Design review of a minibinder against a YCII-related protein

The target was a YCII-related domain-containing protein from Actinomycetes.

Target sequence: MSQYLILLYEDEGAYANAGQDVMNEVLQAHTTFGEKNASAVQGGNGLEPTGSATSIRSDGAGGFTVTDGPFAETKEALGGYYLVDAADLDEAIAIAKQVPARFGGVEVRPIMVFS

Starting binder sequence: SVDLEMLSPEGKRRLIGLAMQGIAPPAVAEFLKILSEYEEEKESGEPDEARIAELEEQLEALEEYILEQAQ

Predicted complex (target, then binder):
């Protein structure tokens, strides 16, 4: 078994403007995903909007630059994640296709393994 | 009337986050089932007020339980 991070990227404006029915569908879809993949899913969460983010960069001399907002400004911003166990990348991709990302998509990133 | 945090837009975002964390999965699933019935009844041509009140009571109990598990 290997671990994979499934990163949800969505248009924040579209998500924020979604009506009640759409939000209920998204909630249902996440619940269904979690039930269907309970053995694979090891964790996950939604993130607060990018306006609440703080970015920190080393200046190369032992100091830091601290700025309000996300590390990179993008149309589809990081909004949540799942941590999953899967036998291989093909299985991780199959799981990730089930994740609801109505206003964007998902990225599958293998987690480094040391043996 | 029902004063449920989970029915507000912010509350629904938090509930989605709880679902993604796997917090109380059977209770979240039941909450969604009851919520669907509640919204359908409120939008019907002939809403049954007694049924709405019962569904509201169930939603309140589930919300309290779910929020307790999230602490």
């Amino acid at each position: 078994m290997s671990q994979y991070l499934i990163l949800l990227y969505e248009d924040e404006g579209a998500y924020a403007n979604a009506g009640q029915d759409v939000m209920n569908e998204v909630l249902q879809a996440h619940t269904t995903f979690g039930e269907k993949n309970a053995s694979a899913v090891q964790g996950g969460n939604g993130l607060e909007p990018t306006g609440s983010a703080t970015s920190i960069r080393s200046d190369g001399a032992g100091g830091f630059t601290v700025t309000d907002g996300p590390f990179a400004e993008t149309k589809e911003a990081l909004g949540g994640y799942y941590l999953v166990d899967a036998a291989d990348l093909d299985e991780a991709i199959a799981i990730a296709k089930q994740v609801p990302a109505r206003f964007g998509g998902v990225e599958v990133r293998p987690i480094m393994v040391f043996s | 009337s029902v004063d449920l945090e989970m029915l507000s837009p912010e509350g629904k975002r938090r509930l989605i986050g709880l679902a993604m964390q796997g917090i109380a999965p059977p209770a979240v699933a039941e909450f969604l089932k009851i919520l669907s019935e509640y919204e359908e009844e409120k939008e019907s041509g002939e809403p049954d007020e007694a049924r709405i009140a019962e569904l509201e009571e169930q939603l309140e109990a589930l919300e309290e339980y779910i929020l307790e598990q999230a602490q």

All structures and effects on binding described here were computed by a structure prediction model, and none was measured in a laboratory.

The first variant, M20L in the binder's first helix, was predicted to bind more weakly than the starting design. Binder Met20 had nestled among target Leu8, His30, Asn45, Gly80 and Tyr82, most of them on strands. With leucine, the model could not place the binder reliably. Leucine is similarly hydrophobic but shorter and branched, so this pocket may need the reach and flexibility of methionine. The edit was dropped.

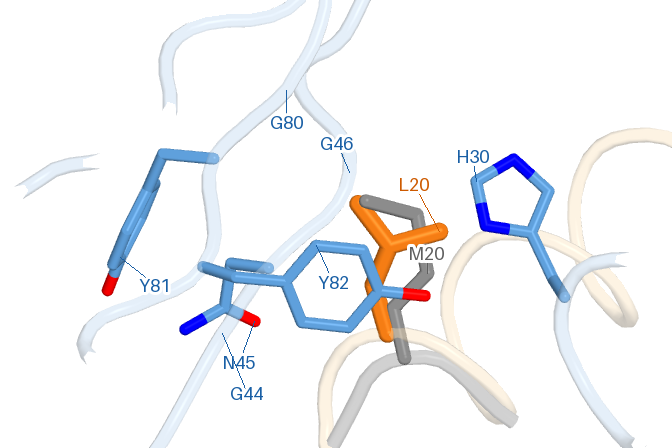
M20L is shown near target His30, Asn45, Gly80 and Tyr82, with the old side chain in gray, the new one in orange and target residues in blue. These views use one predicted model apiece and draw its polar contacts as dashes; only those that persist from model to model count as bonds in the text.

V28T, in the second helix, outperformed the starting design in silico. Binder Val28 had only grazed target Thr31, whereas threonine rested against both Leu27 and Thr31, and binder Pro25 gained contact with target Glu35. Threonine keeps the shape of valine while swapping a methyl for a hydroxyl, which may suit this partly polar patch. This variant became the best design so far.

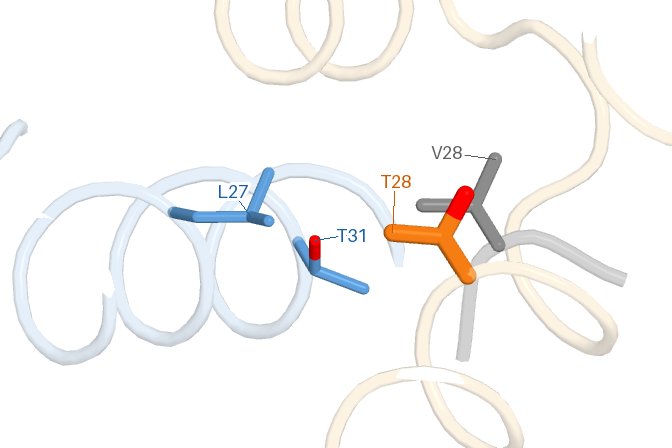
V28T is shown beside target Leu27 and Thr31.

With L32H/L35Q, predicted affinity was far lower than for the best design so far. In the binder's second helix, Leu32 had lain against target Leu27 and Gln28, while Leu35 just reached target Asn24. No dependable complex emerged after the edits. Polar side chains may cover target Leu27 poorly, though the two effects could not be separated. Neither edit was kept.

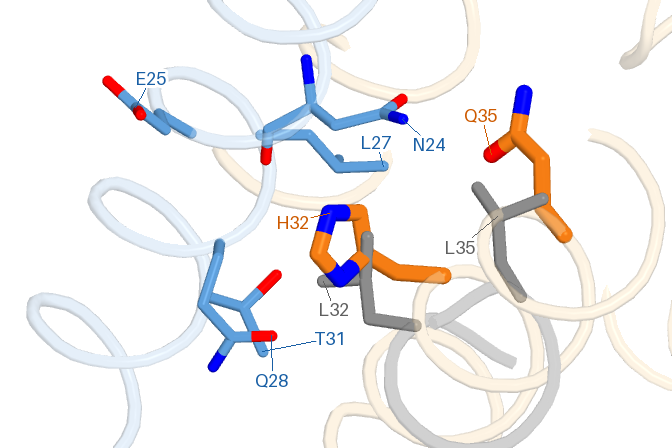
L32H/L35Q is shown with target Asn24, Leu27, Gln28 and Thr31.

M20V/A29M/L32E/E39R underperformed by a wide margin in silico and was discarded. Before the edits, binder Met20 filled its pocket, Ala29 brushed target Thr31, and Leu32 covered target Leu27. Binder Glu39 hydrogen-bonded to target Asn24, close to the like charge of target Asp21. The variant had no reliable bound arrangement to compare. An underfilled pocket and a charge beside target Leu27 were both plausible causes.

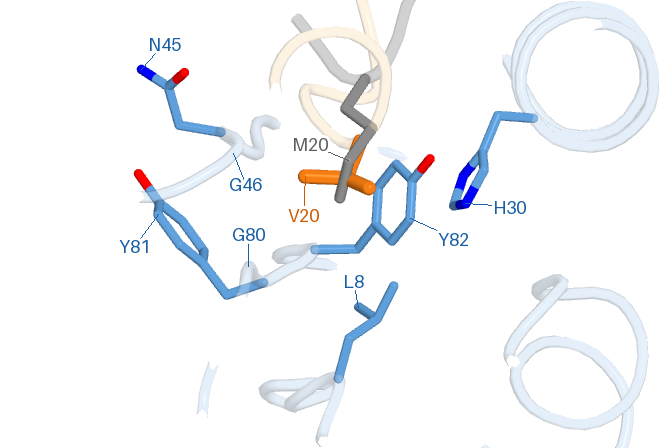
M20V is shown among target Leu8, His30, Asn45 and Tyr82.

L32A on its own was predicted to bind more weakly than the best design so far. Alanine kept no lasting contact where leucine had met target Leu27 and Gln28. Binder Leu4 reached target Asn24, but binder Lys12 lost its hydrogen bond to that residue, and binder Leu15 and Pro25 parted from target Leu27 and Glu35, respectively. In this background, the smaller side chain seemed to change how the whole binder sat. Leucine stayed.

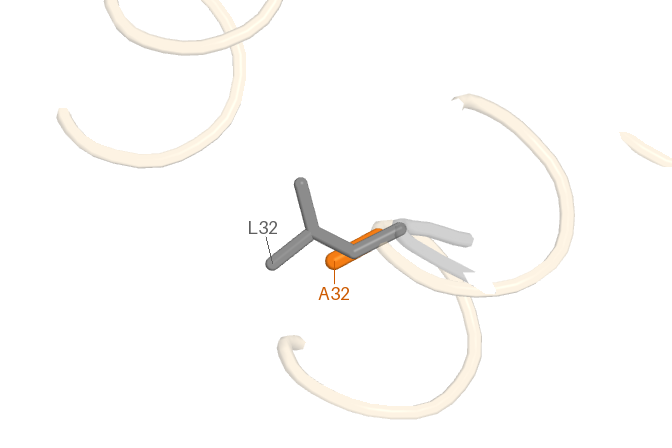
L32A is shown with the old binder laid onto the new pose and no target residue close enough to draw.

M20L was then tried on the design carrying V28T, and predicted affinity was much lower. The methionine contacts with target Leu8, His30, Asn45, Gly80 and Tyr82 again gave way to an uncertain placement. The repeat suggested that hydrophobicity alone does not satisfy this pocket, and methionine was retained.

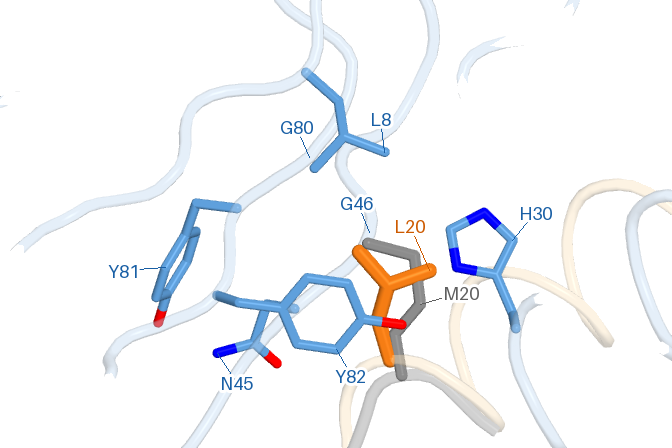
M20L is shown with target Leu8, His30, Gly80 and Tyr82.

K12M, in the first helix, was predicted to bind more tightly than the best design so far. Lysine had hydrogen-bonded to target Gln20 and Asn24 and leaned on Gln20 and Met23. Methionine gave up those bonds and lay along target Met23, Asn24 and Leu27. Covering this largely hydrophobic stretch of helix was probably worth more than polar bonds that compete with water. The edit was carried forward.

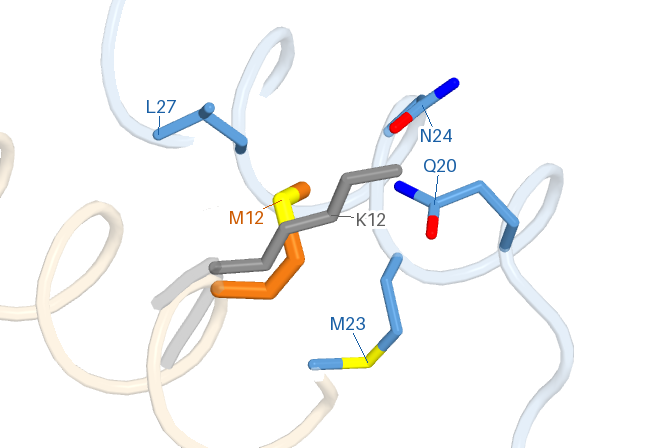
K12M is shown beside target Gln20, Met23, Asn24 and Leu27.

The second-helix pair P25K/E43K strongly underperformed in silico and was set aside. Binder Pro25 had sat against target Glu35, while lysine only skimmed target Thr31, Gly34 and Glu35, forming no salt bridge. Binder position 43 had no persistent contact before or after. Elsewhere, binder Met12 lost target Asn24 and binder Met20 gained target Tyr81. Losing the rigid proline may have mattered, but these modest contact changes did not explain the size of the drop.

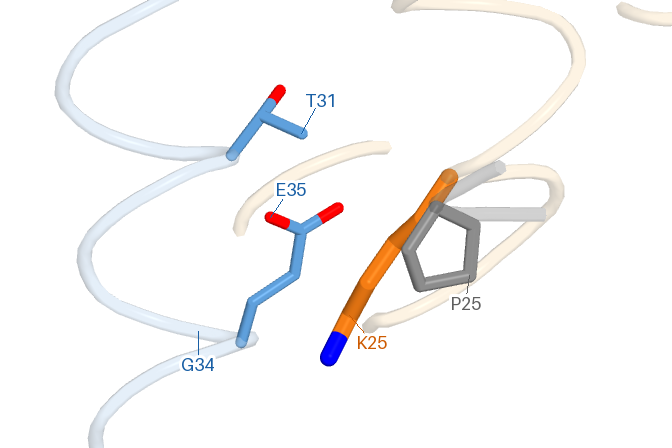
P25K is shown near target Thr31, Gly34 and Glu35.

For I16Y/T28Y, predicted affinity was far lower. In the first helix, binder Tyr16 kept the isoleucine's contacts with target Val26, Leu27 and His30 and added packing and a hydrogen bond with target Tyr15. In the second, binder Tyr28 made only glancing contact with target Leu27 and Thr31, where threonine had fitted against Leu27. Binder Pro25 also left target Glu35. One or both rings may have been too bulky for close seating, despite the added bond. Both edits were dropped.

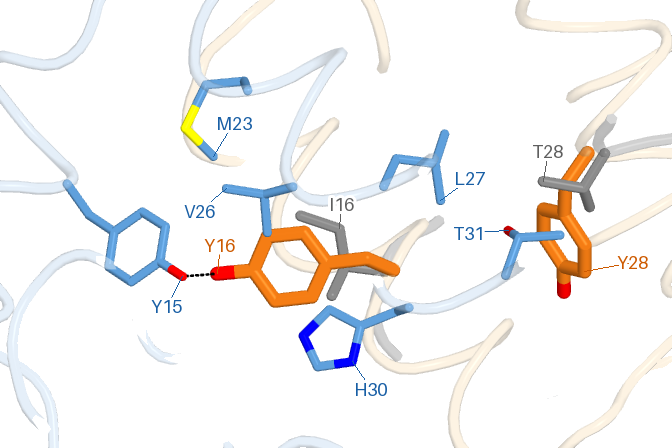
I16Y/T28Y is shown with target Tyr15, Val26, Leu27, His30 and Thr31.

M20I/L35S was predicted to bind more weakly and was not kept. Binder Ile20 touched target His30, Gly44, Asn45 and Tyr82 but did not reach Leu8 or Gly80, consistent with a pocket that prefers a longer side chain. Neighboring binder Gln21 lost its hold on target Asn45. Binder Ser35, like the leucine before it, made only faint contact, and binder Glu39 lost its hydrogen bond to target Asn24. Either edit could have contributed.

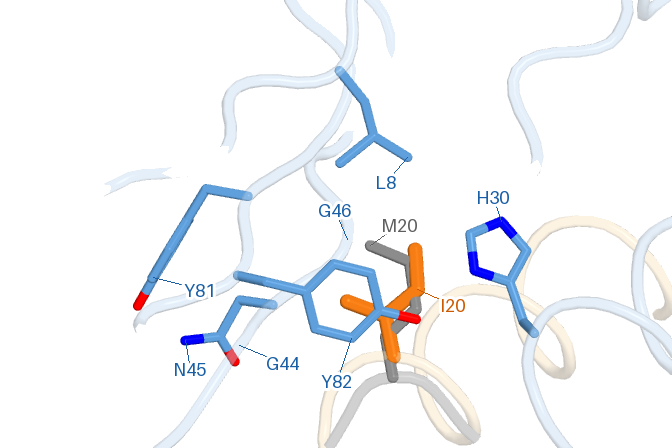
M20I is shown among target Leu8, His30, Gly44, Asn45 and Tyr82.

L32A/L35V outperformed the best design so far in silico. Binder Leu32 had contacted target Asn24, Leu27 and Gln28; alanine kept Gln28 and hydrogen-bonded through its backbone to Asn24. Binder Val35 settled against target Asn24, which leucine had only brushed. Binder Thr28 traded contact with target Leu27 for a hydrogen bond to Thr31, while binder Phe31 reached target Leu27 and binder Leu7 reached target Gln20. The two smaller side chains may have let the helices approach more closely. Since L32A alone had fared worse, its effect apparently depended on context, perhaps L35V, the intervening K12M or both. Both edits were carried forward.

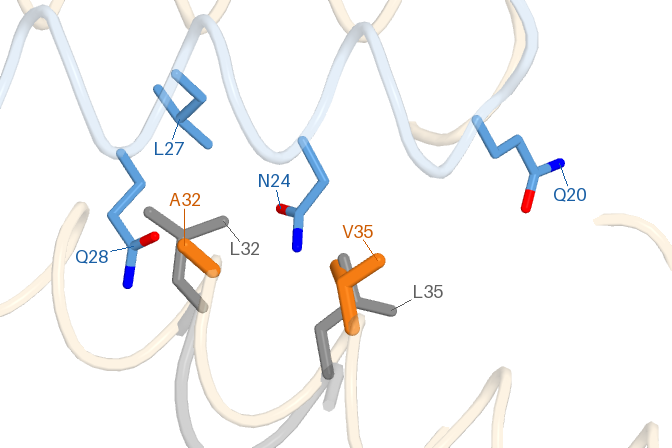
L32A/L35V is shown beside target Gln20, Asn24, Leu27 and Gln28.

With G17S/T28I/E39N/E63Q, predicted affinity was higher. In the first helix, binder Gly17 had hardly met the target, whereas serine hydrogen-bonded to the backbone of target Gly46. Binder Ile28 replaced the hydrogen bond to target Thr31 with nonpolar contact against Leu27 and Thr31. Binder Asn39 hydrogen-bonded to target Gln20, which glutamate had simply rested against, and position 63 in the third helix stayed out of the interface. Binder Ala32 also gained target Leu27 as binder Phe31 lost it. No single edit could be credited, and all four entered the best design so far.

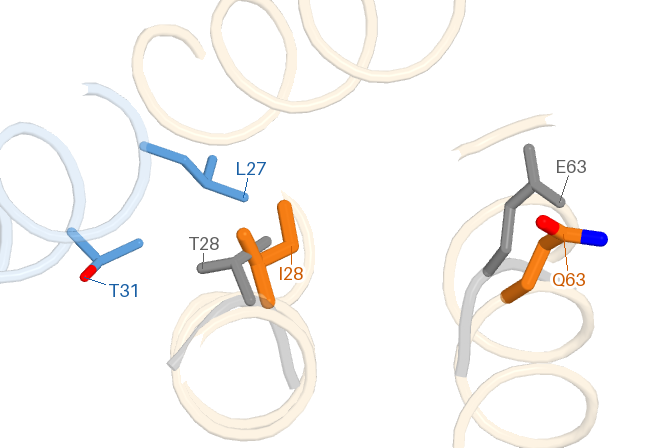
T28I/E63Q is shown, with target Leu27 and Thr31 drawn.

V35A/P47K underperformed in silico and was dropped. Alanine scarcely reached target Asn24, against which valine had fitted, and binder Ser36 lost its hydrogen bond to the same residue. Binder position 47, in a loop, had no stable target contact in either form. The contacts pointed to alanine being too small at position 35, although losing the proline could also have loosened the binder.

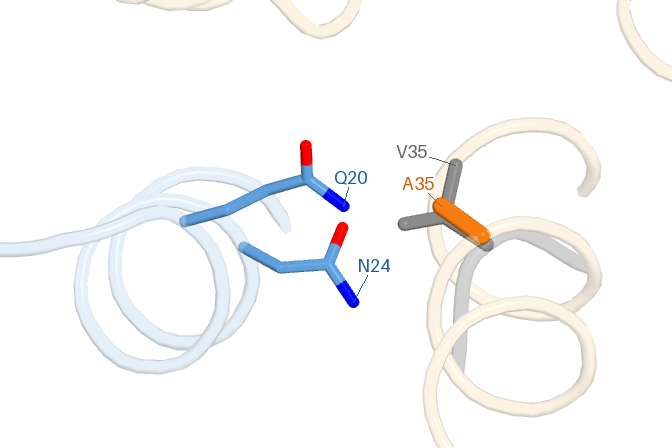
V35A is shown near target Gln20 and Asn24.

S17N left predicted affinity about the same. Asparagine hydrogen-bonded to the backbone of target Gly46 just as serine had, while binder Met20 lost contact with target Tyr81. The position appeared to accept either small polar side chain. With no clear gain, serine stayed.

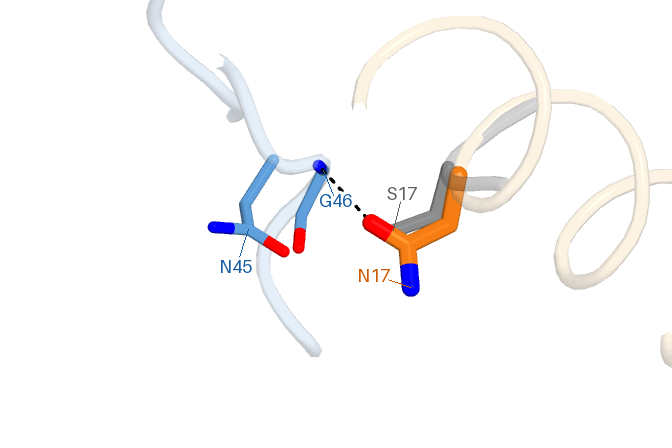
S17N is shown beside target Asn45 and Gly46.

L7V/R13Y/I16L/Q21H was predicted to bind much more weakly. In the first helix, binder Arg13 had formed a salt bridge with target Glu48 and lain against Pro49; tyrosine turned instead to target Tyr15 and Met23. Binder Leu16 kept target Leu27 and His30 but lost Val26. There were new hydrogen bonds too, from the backbone of binder loop residue Val7 to target Gln20, and from binder His21 to target Gly44. These apparently did not make up for the lost charge pair and packing, though no cause was isolated. None of the edits was kept.

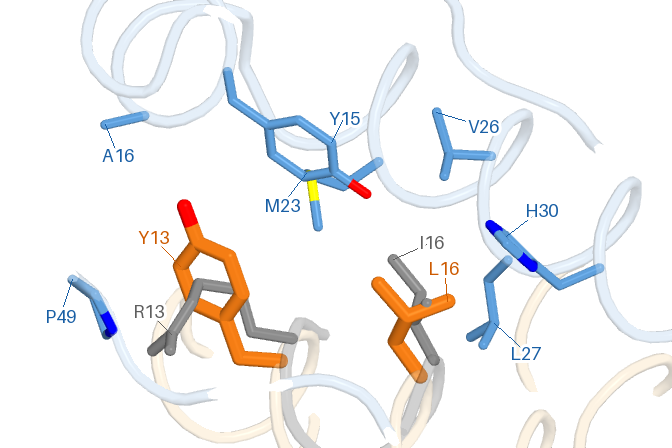
R13Y/I16L is shown with target Tyr15, Met23, Val26, Leu27, His30 and Pro49.

Q21R/I28V/A32L/S36N underperformed heavily in silico and was discarded. Binder Arg21 preserved the glutamine's contacts with target Asn45, but binder Val28 lost target Thr31. Binder Leu32 touched target Asn24, Leu27 and Gln28 without the backbone hydrogen bond that alanine had made. Binder Asn36 lost the serine's hydrogen bonds to target Asn24 and Gln28, and binder Val35 came away from Asn24. Larger side chains at 32 and 36 may have propped the helices apart, although the four edits were only tested together.

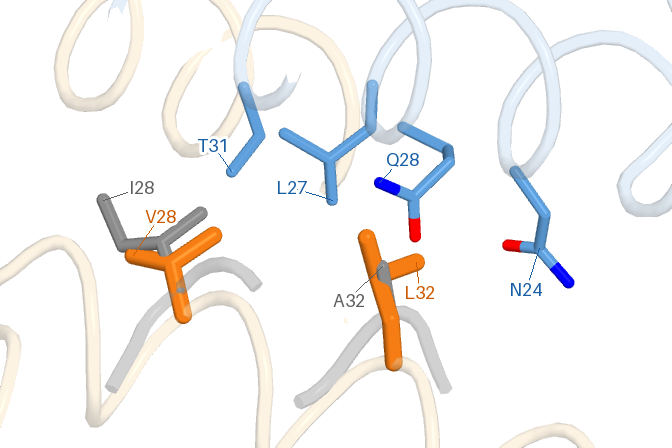
I28V/A32L is shown beside target Asn24, Leu27, Gln28 and Thr31.

The best design overall was the one produced by G17S/T28I/E39N/E63Q. Relative to the start it carried K12M/G17S/V28I/L32A/L35V/E39N/E63Q, and it was predicted to bind far more tightly, with a confidently modelled interface.

Final binder sequence: SVDLEMLSPEGMRRLISLAMQGIAPPAIAEFAKIVSEYNEEKESGEPDEARIAELEEQLEALQEYILEQAQ

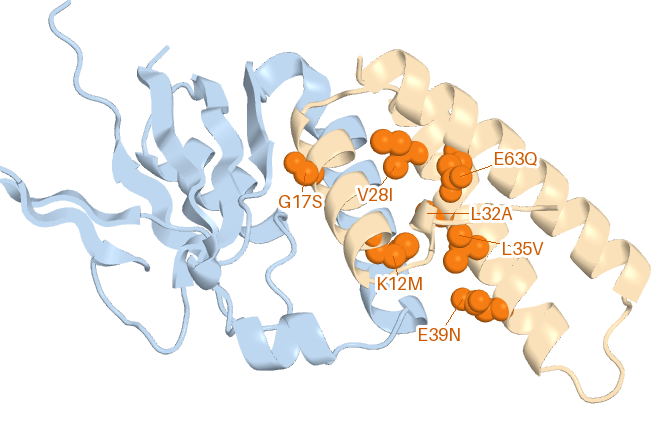
The final complex is shown with the target in pale blue, the binder in pale orange and the side chains that differ from the start as orange spheres.

In the binder's first helix, the predictions favored methionine at position 20, reaching into the pocket around target Leu8, His30, Gly80 and Tyr82. They also favored hydrophobic cover for target Met23, Val26 and Leu27, supplied by binder Met12, Leu15 and Ile16. Around that core, the best design paired binder Arg13 with target Glu48, binder Gln21 with target Asn45, and a small polar side chain at 17 with the backbone of target Gly46.

In the second helix, the predictions favored a compact face against target Asn24, Leu27, Gln28 and Thr31. On the binder this meant isoleucine or threonine at 28, Ala32 together with Val35, and hydrogen bonds from Ser36 and Asn39, although most of that evidence came from combined edits. They disfavored shorter, branched replacements for binder Met20 and, in the one background tested, L32A alone. Variants that included a polar or charged residue at 32, tyrosine at 13, 16 or 28, lysine at 25, or alanine or serine at 35 also had lower predicted affinity, even where they gained a hydrogen bond.